The binder covers a patch of the head decoration protein from Hyphomicrobiales that is made mostly of loops, with short stretches of strand. The patch is rich in glycine and alanine, with some larger nonpolar, polar and charged residues among them.

The target's sequence is: MAKFQNEGEYVPSMLMLGHHRARKVTVKSGAGVLGKGTVLGQITADKKYLKSIAAATDGSQVPDAILSEQVDATSADVEVVVYIAGEVDQEKLILGAGHTLGSVDAVFRTKSIWLVKPMG

The starting design, a helical minibinder of 63 residues, is: MSEEEFERFKRDFEEAVRRYRELARREGGEFDEEVMQEIFQHVYATNPSFGPEAFERLMEEYS

Computed backbone of the complex, before any changes:
Amino acid sequence: MAKFQNEGEYVPSMLMLGHHRARKVTVKSGAGVLGKGTVLGQITADKKYLKSIAAATDGSQVPDAILSEQVDATSADVEVVVYIAGEVDQEKLILGAGHTLGSVDAVFRTKSIWLVKPMG
Amino acid sequence: MSEEEFERFKRDFEEAVRRYRELARREGGEFDEEVMQEIFQHVYATNPSFGPEAFERLMEEYS
């Protein structure tokens, strides 16, 4: 009989600060390694996700979701859970080129994603 | 990869850089190596006819 094992206590990195909504999406092959908290945008044509950069023109320039864990989409599409609503620690977000917390906040408020300042 | 494909890839990259620089001029962002890498990664991911050698070739040209 296998011994009971305590899973080690993990001090969580608290990206989401309460109730949140998540869904599974595809991160597009060629996106590289993306870290937890990366702001993603959806490509209109194929519905796949990339790191949102402001200079894009394929739809992914629009912040849409937040990556729930690191992924490596260098050589293949990767299915992954993303957060689509809830309160997020704004200091844990990873923003792509051309985005600021202000520009992302403006879009996310229309999607029920709320940026929160931890410790003021 | 053909030279025509590489030139299209390079053109798309340069157009994205131009759009970023216009944005940065208005909003006050910096244009640095990290921004270049992010733009490159995006263009690479959205040009499905390119293989991994396009990435290496473009990086050598900009090194």

Nothing here is measured in a laboratory: every structure and outcome is a computed prediction. Each variant is made from the best design so far, the parent, and compared with it. All changes are in the binder.

## Q41H and A45Q

On the binder's second helix, Q41 hydrogen-bonds to the backbone of target G30 and rests on target A31, while A45 lies against target G30 and L50. Should we consider Q41H with A45Q a downgrade?

Yes, a large predicted downgrade, and the parent stays. The variant cannot be placed reliably on the target. Glutamine may crowd the alanine's space, or histidine may miss the backbone bond, but the effects cannot be separated.

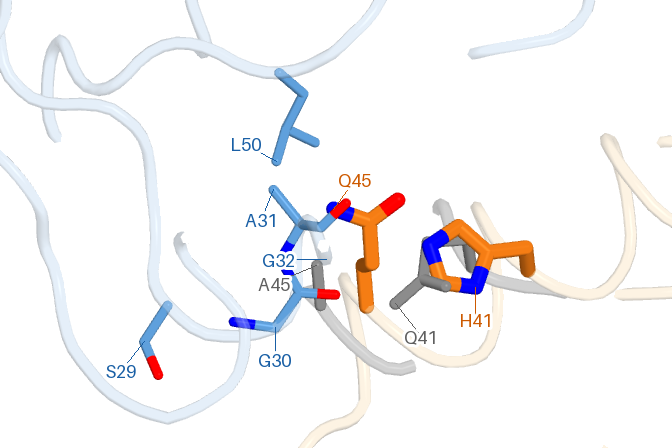
A45Q and Q41H are shown with old side chains in gray, new ones in orange, and target S29, G30, A31, G32 and L50 in blue. Dashes in these pictures mark polar contacts in a single prediction; the text goes by what most predictions agree on, which may be fewer bonds.

## Y20F and Y44R

Y20, on the binder's first helix, covers target A97 and G98; Y44, on the second, covers target G30. Does Y20F with Y44R weaken or strengthen the grip?

It weakens the predicted grip. F20 keeps the tyrosine's contacts, but R44 finds no lasting partner, and binder Q41 and H42 lose touch with target A31 and L50, respectively. A flat ring probably lies over glycine better than a flexible, charged chain does.

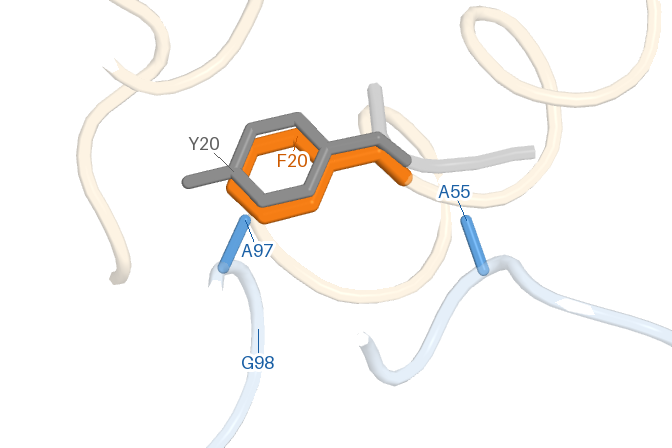
Y20F is shown beside target A55, A97 and G98.

## Y20S and H42E

Binder H42, on the second helix, nestles among target L50, I53 and A56 and hydrogen-bonds to target D58. Binder Y20 lies on target A97 and G98. What is your verdict on Y20S with H42E: help, hindrance or neither?

A severe hindrance, by prediction, with no dependable bound arrangement. Losing both rings plausibly costs packing, and glutamate may also repel target D58.

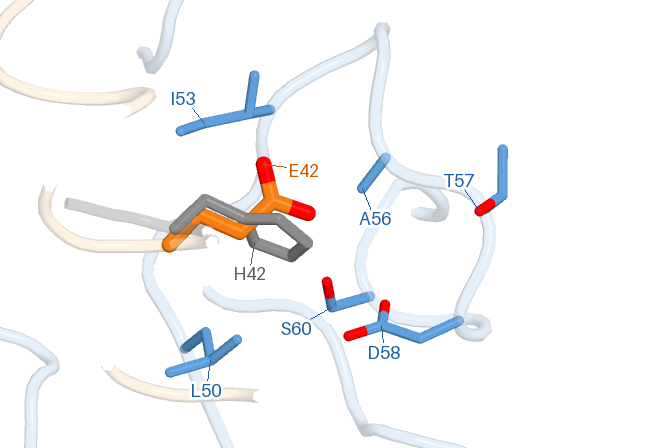
H42E is shown with target L50, I53, A56, T57, D58 and S60.

## L23I and A45E

Binder L23, on the first helix, touches target A54, and binder A45 meets target G30 and L50. Would L23I with A45E bind better or worse than the parent?

Far worse, the prediction says. I23 still touches target A54, and E45 adds target A31 to the alanine's contacts. However, binder Q41 loses target A31, and binder H42 loses target L50 and its bond to target D58. The larger, charged glutamate seems to disturb its neighbors.

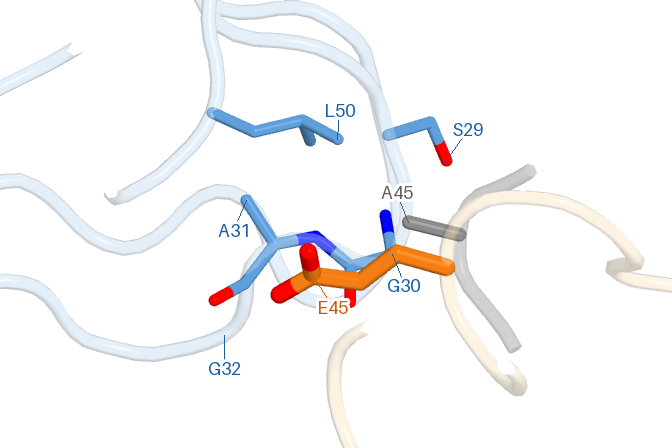
A45E is shown against target S29, G30, A31, G32 and L50.

## E27Q and E38D

Binder E27, on the first helix, has no stable contact. E38, on the second, leans on target K51 and A97, forming a salt bridge with the lysine and a hydrogen bond with the alanine's backbone. Is E27Q with E38D a downgrade?

No, a predicted upgrade, and both changes pass into the new parent. Q27 hydrogen-bonds to the backbone of target G98, while D38 keeps the glutamate's interactions and adds target I53. Binder H42 gives up target L50 and its bond to target D58. Glutamine's amide can donate a hydrogen bond, and the shorter aspartate may fit more snugly; either could explain the gain.

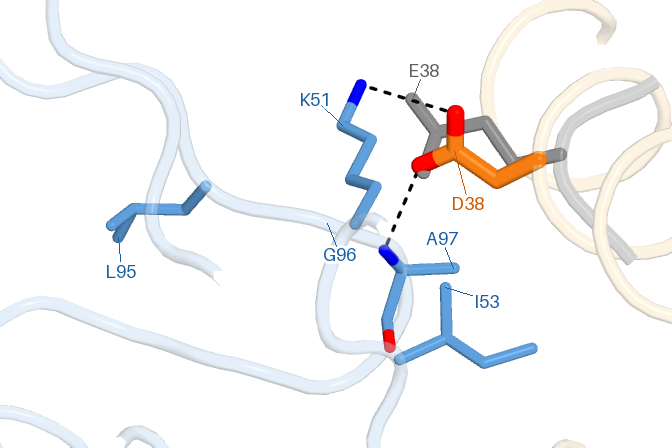
E38D is shown with target K51, I53, L95, G96 and A97.

## Y20L and Q41N

Binder Y20 covers target A97 and G98, while binder Q41 bonds to the backbone of target G30 and touches target A31. Does Y20L with Q41N loosen or tighten the hold?

It loosens the predicted hold greatly. L20 sits on target I53 and A55 instead, and N41 only grazes target G30. Binder Q27 now bonds to the backbone of target A54 and A55, while binder R19 loses target A55 and T57. The smaller side chains apparently let the binder shift.

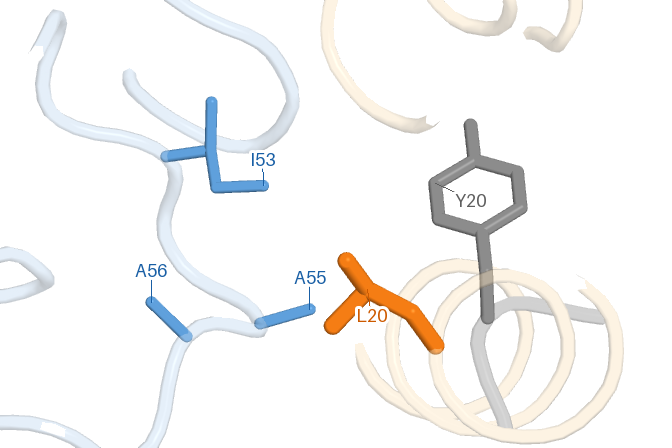
Y20L is shown near target I53, A55 and A56, with the old binder laid onto the new pose.

## Q41N and H42D

Binder Q41 holds target G30 and A31, and its neighbor H42 rests on target I53 and A56. Is Q41N with H42D a help, a hindrance or neither?

A major predicted hindrance, leaving no trustworthy picture of the complex. Asparagine may be too short for the backbone bond, and aspartate would put a negative charge beside nonpolar residues and target D58.

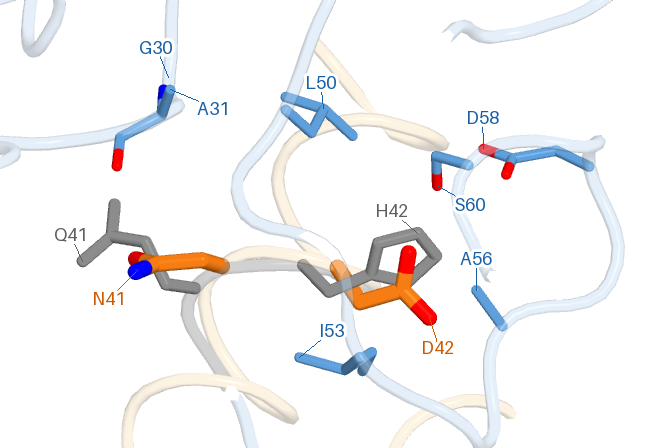
H42D and Q41N, laid onto the parent's pose, are shown with target G30, A31, L50, I53, A56, D58 and S60.

## L23R and Q27S

Binder L23 touches target A54, and binder Q27 bonds to the backbone of target G98. Would you expect L23R with Q27S to bind better or worse?

Worse than the parent, as modelled. R23 keeps target A54 and even bonds to its backbone, but S27 makes no lasting contact. Serine is probably too short to reach target G98, and the arginine's new bond seems not to compensate.

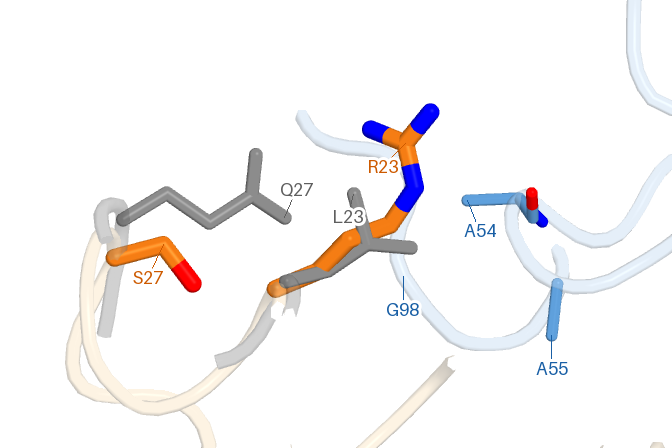
L23R and Q27S are shown beside target A54, A55 and G98.

## D38E and T46Y

Binder D38 pairs with target K51, bonds to the backbone of target A97 and touches target I53. Farther along the second helix, T46 just brushes target L50 and D58. Should D38E with T46Y count as a downgrade?

Yes, a steep one in the prediction. E38 keeps the salt bridge and backbone bond but trades target I53 for G96. Y46 lies against target K28 and D58, bonding to the latter, and binder A45 also reaches target K28. These added contacts do not explain the drop, though losing target I53 may contribute.

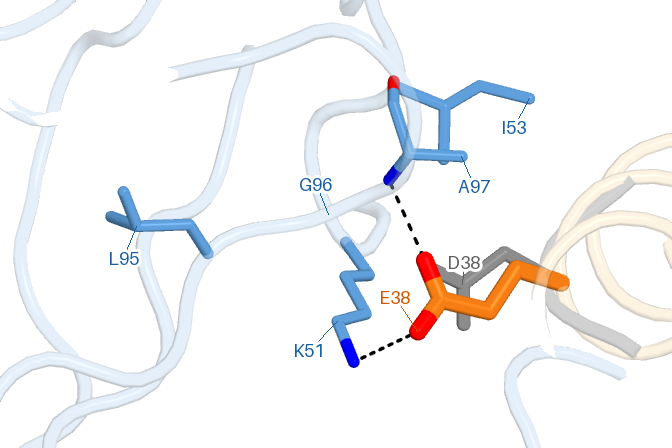
D38E is shown among target K51, I53, L95, G96 and A97.

## I39F and H42W

On the binder's second helix, I39 skims target I53, while H42 sits on target I53 and A56. Does I39F with H42W weaken or strengthen the grip?

It weakens the computed grip sharply. F39 meets target I53 and A55, and W42 keeps the histidine's contacts while bonding to target D58. The contacts offer no clear cause; perhaps the larger rings are too bulky to seat well.

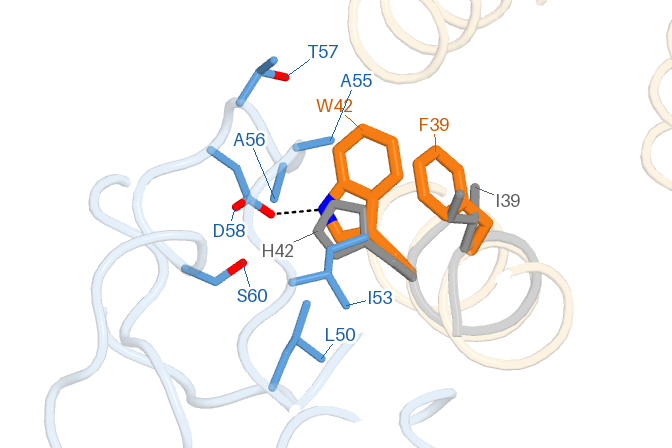
H42W and I39F are shown with target L50, I53, A55, A56, T57, D58 and S60.

## R21E and L23I

On the binder's first helix, R21 has no regular partner on the target, and L23 touches target A54. How do you judge R21E with L23I: help, hindrance or neither?

A predicted help, and both changes are carried forward. I23 spans target A54 and A55, binder Q41 gains target G32, and E21 stays unengaged. Isoleucine's branching may suit these alanines, though a charge effect from R21E is possible. This also suggests that A45E was the trouble in the earlier pairing with L23I.

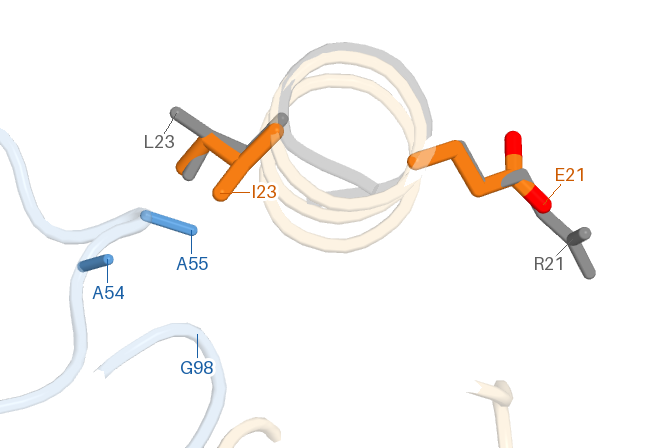
L23I and R21E are shown with target A54, A55 and G98.

## V35A and Y44R

On the binder's second helix, V35 touches target A97 and Y44 covers target G30. Would V35A with Y44R bind better or worse than the parent?

Much worse, by prediction. A35 still meets target A97, but R44 merely grazes target T74. Binder D38 loses target I53, and binder Q41 loses target A31 and its bond to target G30. Both variants with Y44R disturb Q41, hinting that the tyrosine steadies this region, although neither tests it alone.

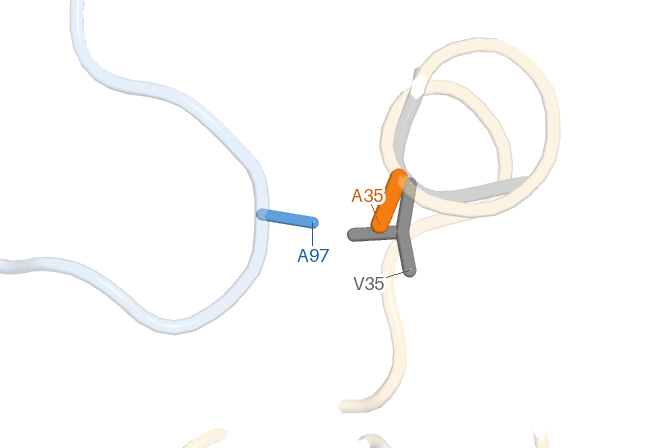
V35A is shown next to target A97.

## E5D and S63Q

Neither E5, early in the binder's first helix, nor S63, at its tail, keeps contact with the target. Is E5D with S63Q a downgrade?

No, essentially a lateral move in the prediction, so the parent stays. D5 and Q63 are just as unengaged, which probably explains why so little happens.

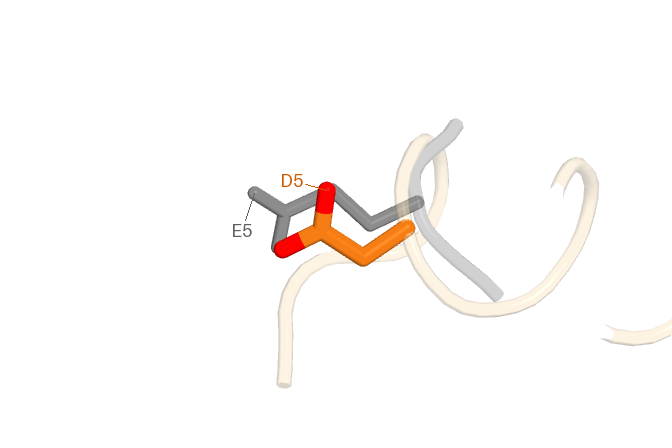
E5D is shown with no target residue close enough to draw.

## Y20L and H42T

Binder Y20 lies over target A97 and G98, and binder H42 over target I53 and A56. Does Y20L with H42T strengthen or weaken the hold?

It weakens the predicted hold drastically, and no convincing placement emerges. Leucine and threonine probably cannot reproduce the rings' flat packing. Threonine is neutral, so charge repulsion is unlikely to explain every setback involving position 42.

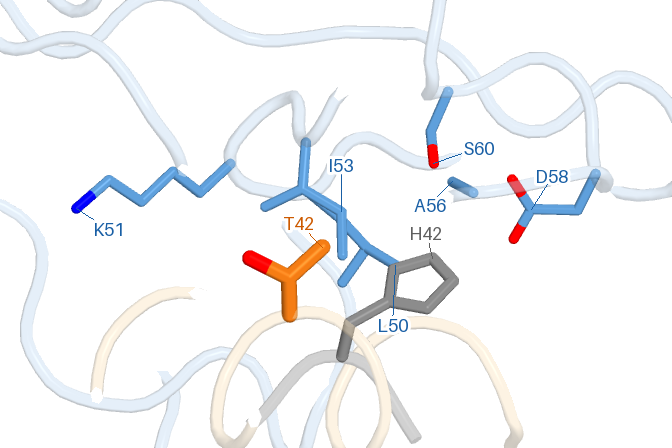
H42T, laid onto the parent's pose, is shown with target L50, K51, I53, A56, D58 and S60.

## F31A and T46H

Binder F31, in a loop, has no persistent target contact, and binder T46 only brushes target L50 and D58. What is your verdict on F31A with T46H?

A large predicted hindrance, with the binder's position left uncertain. The parent's contacts do not explain it. F31 might support the binder's own fold, or histidine might be too bulky at position 46.

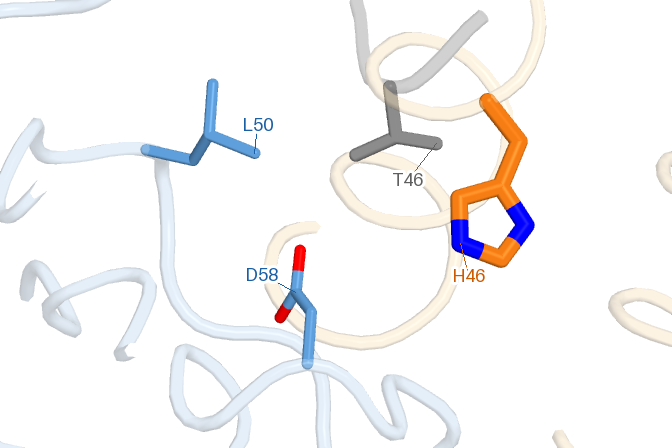
T46H, laid onto the parent's pose, is shown beside target L50 and D58.

## I23M and V35R

Binder I23 spans target A54 and A55, and binder V35 touches target A97. Would I23M with V35R bind better or worse?

Far worse than the parent, as computed. M23 keeps the isoleucine's contacts. R35 retains target A97 and bonds to the backbone of target L95, but brings its positive charge near target K51, while binder D38 loses target I53. Repulsion beside the salt bridge is a plausible cause.

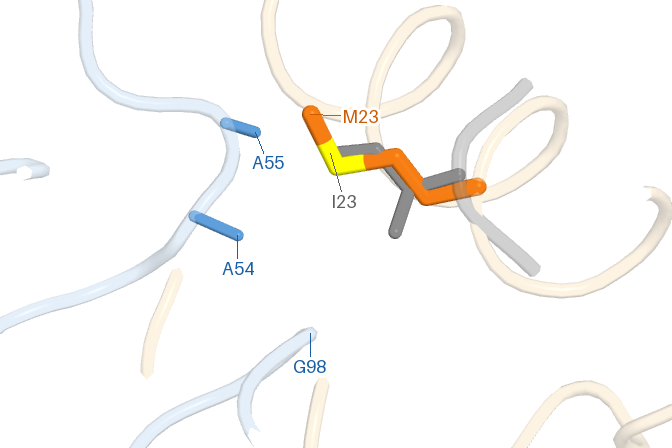
I23M is shown with target A54, A55 and G98.

## R19L and T46S

Binder R19, on the first helix, lies along target A55 and T57 and bonds to the alanine's backbone. Binder T46 skims target L50 and D58. Should we call R19L with T46S a downgrade?

Yes, a predicted downgrade. L19 keeps only the packing against target A55, and S46 faintly touches target K28. Leucine's side chain cannot hydrogen-bond, which may account for the loss.

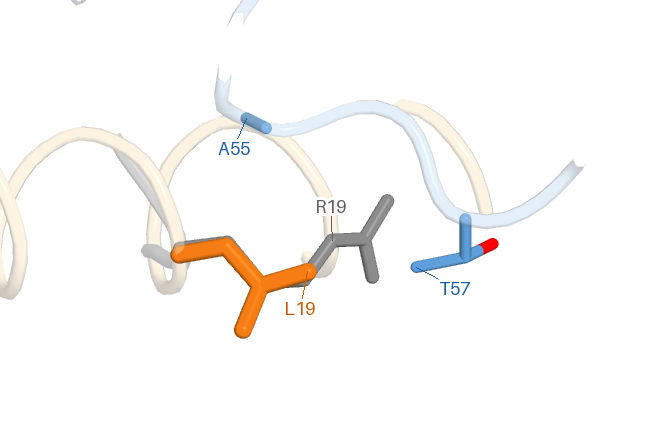
R19L is shown beside target A55 and T57.

## What the target wants

The best design carries R21E, L23I, E27Q and E38D, and is predicted to bind far better than the start, with a confidently modelled interface.

Its sequence is: MSEEEFERFKRDFEEAVRRYEEIARRQGGEFDEEVMQDIFQHVYATNPSFGPEAFERLMEEYS

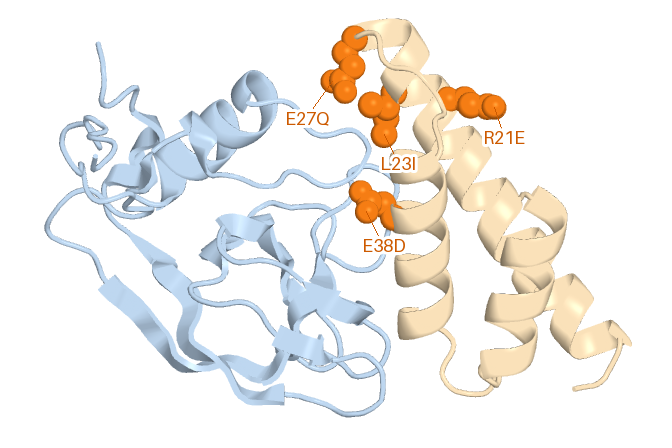
The whole final complex shows the target in pale blue, the binder in pale orange, and side chains that differ from the start as orange spheres.

The predictions favor a binder that hydrogen-bonds to the target's backbone and fits closely over its small residues. Because the changes come in pairs, each preference is an inference. On the binder's first helix, the favored side chains are long hydrogen-bond donors, R19 and Q27, for target A55 and G98; an aromatic Y20 over target A97 and G98; and a branched I23 on target A54 and A55.

On the second helix, the predictions favor a compact, nonpolar V35 on target A97, a short, acidic D38 beside target K51 and I53, and Q41 reaching the backbone of target G30. Binder H42 supplies a modest ring for target I53 and A56, while an aromatic Y44 and a small A45 cover target G30.

The predictions disfavor variants with acids at binder positions 42 or 45, positive charge near target K51, no ring at 20 or 44, a shorter reach at 27 or 41, or extra bulk at 39, 42, 45 or 46. Several variants gain contacts and still fare worse, so a new contact looks most promising when it leaves the surrounding fit largely intact.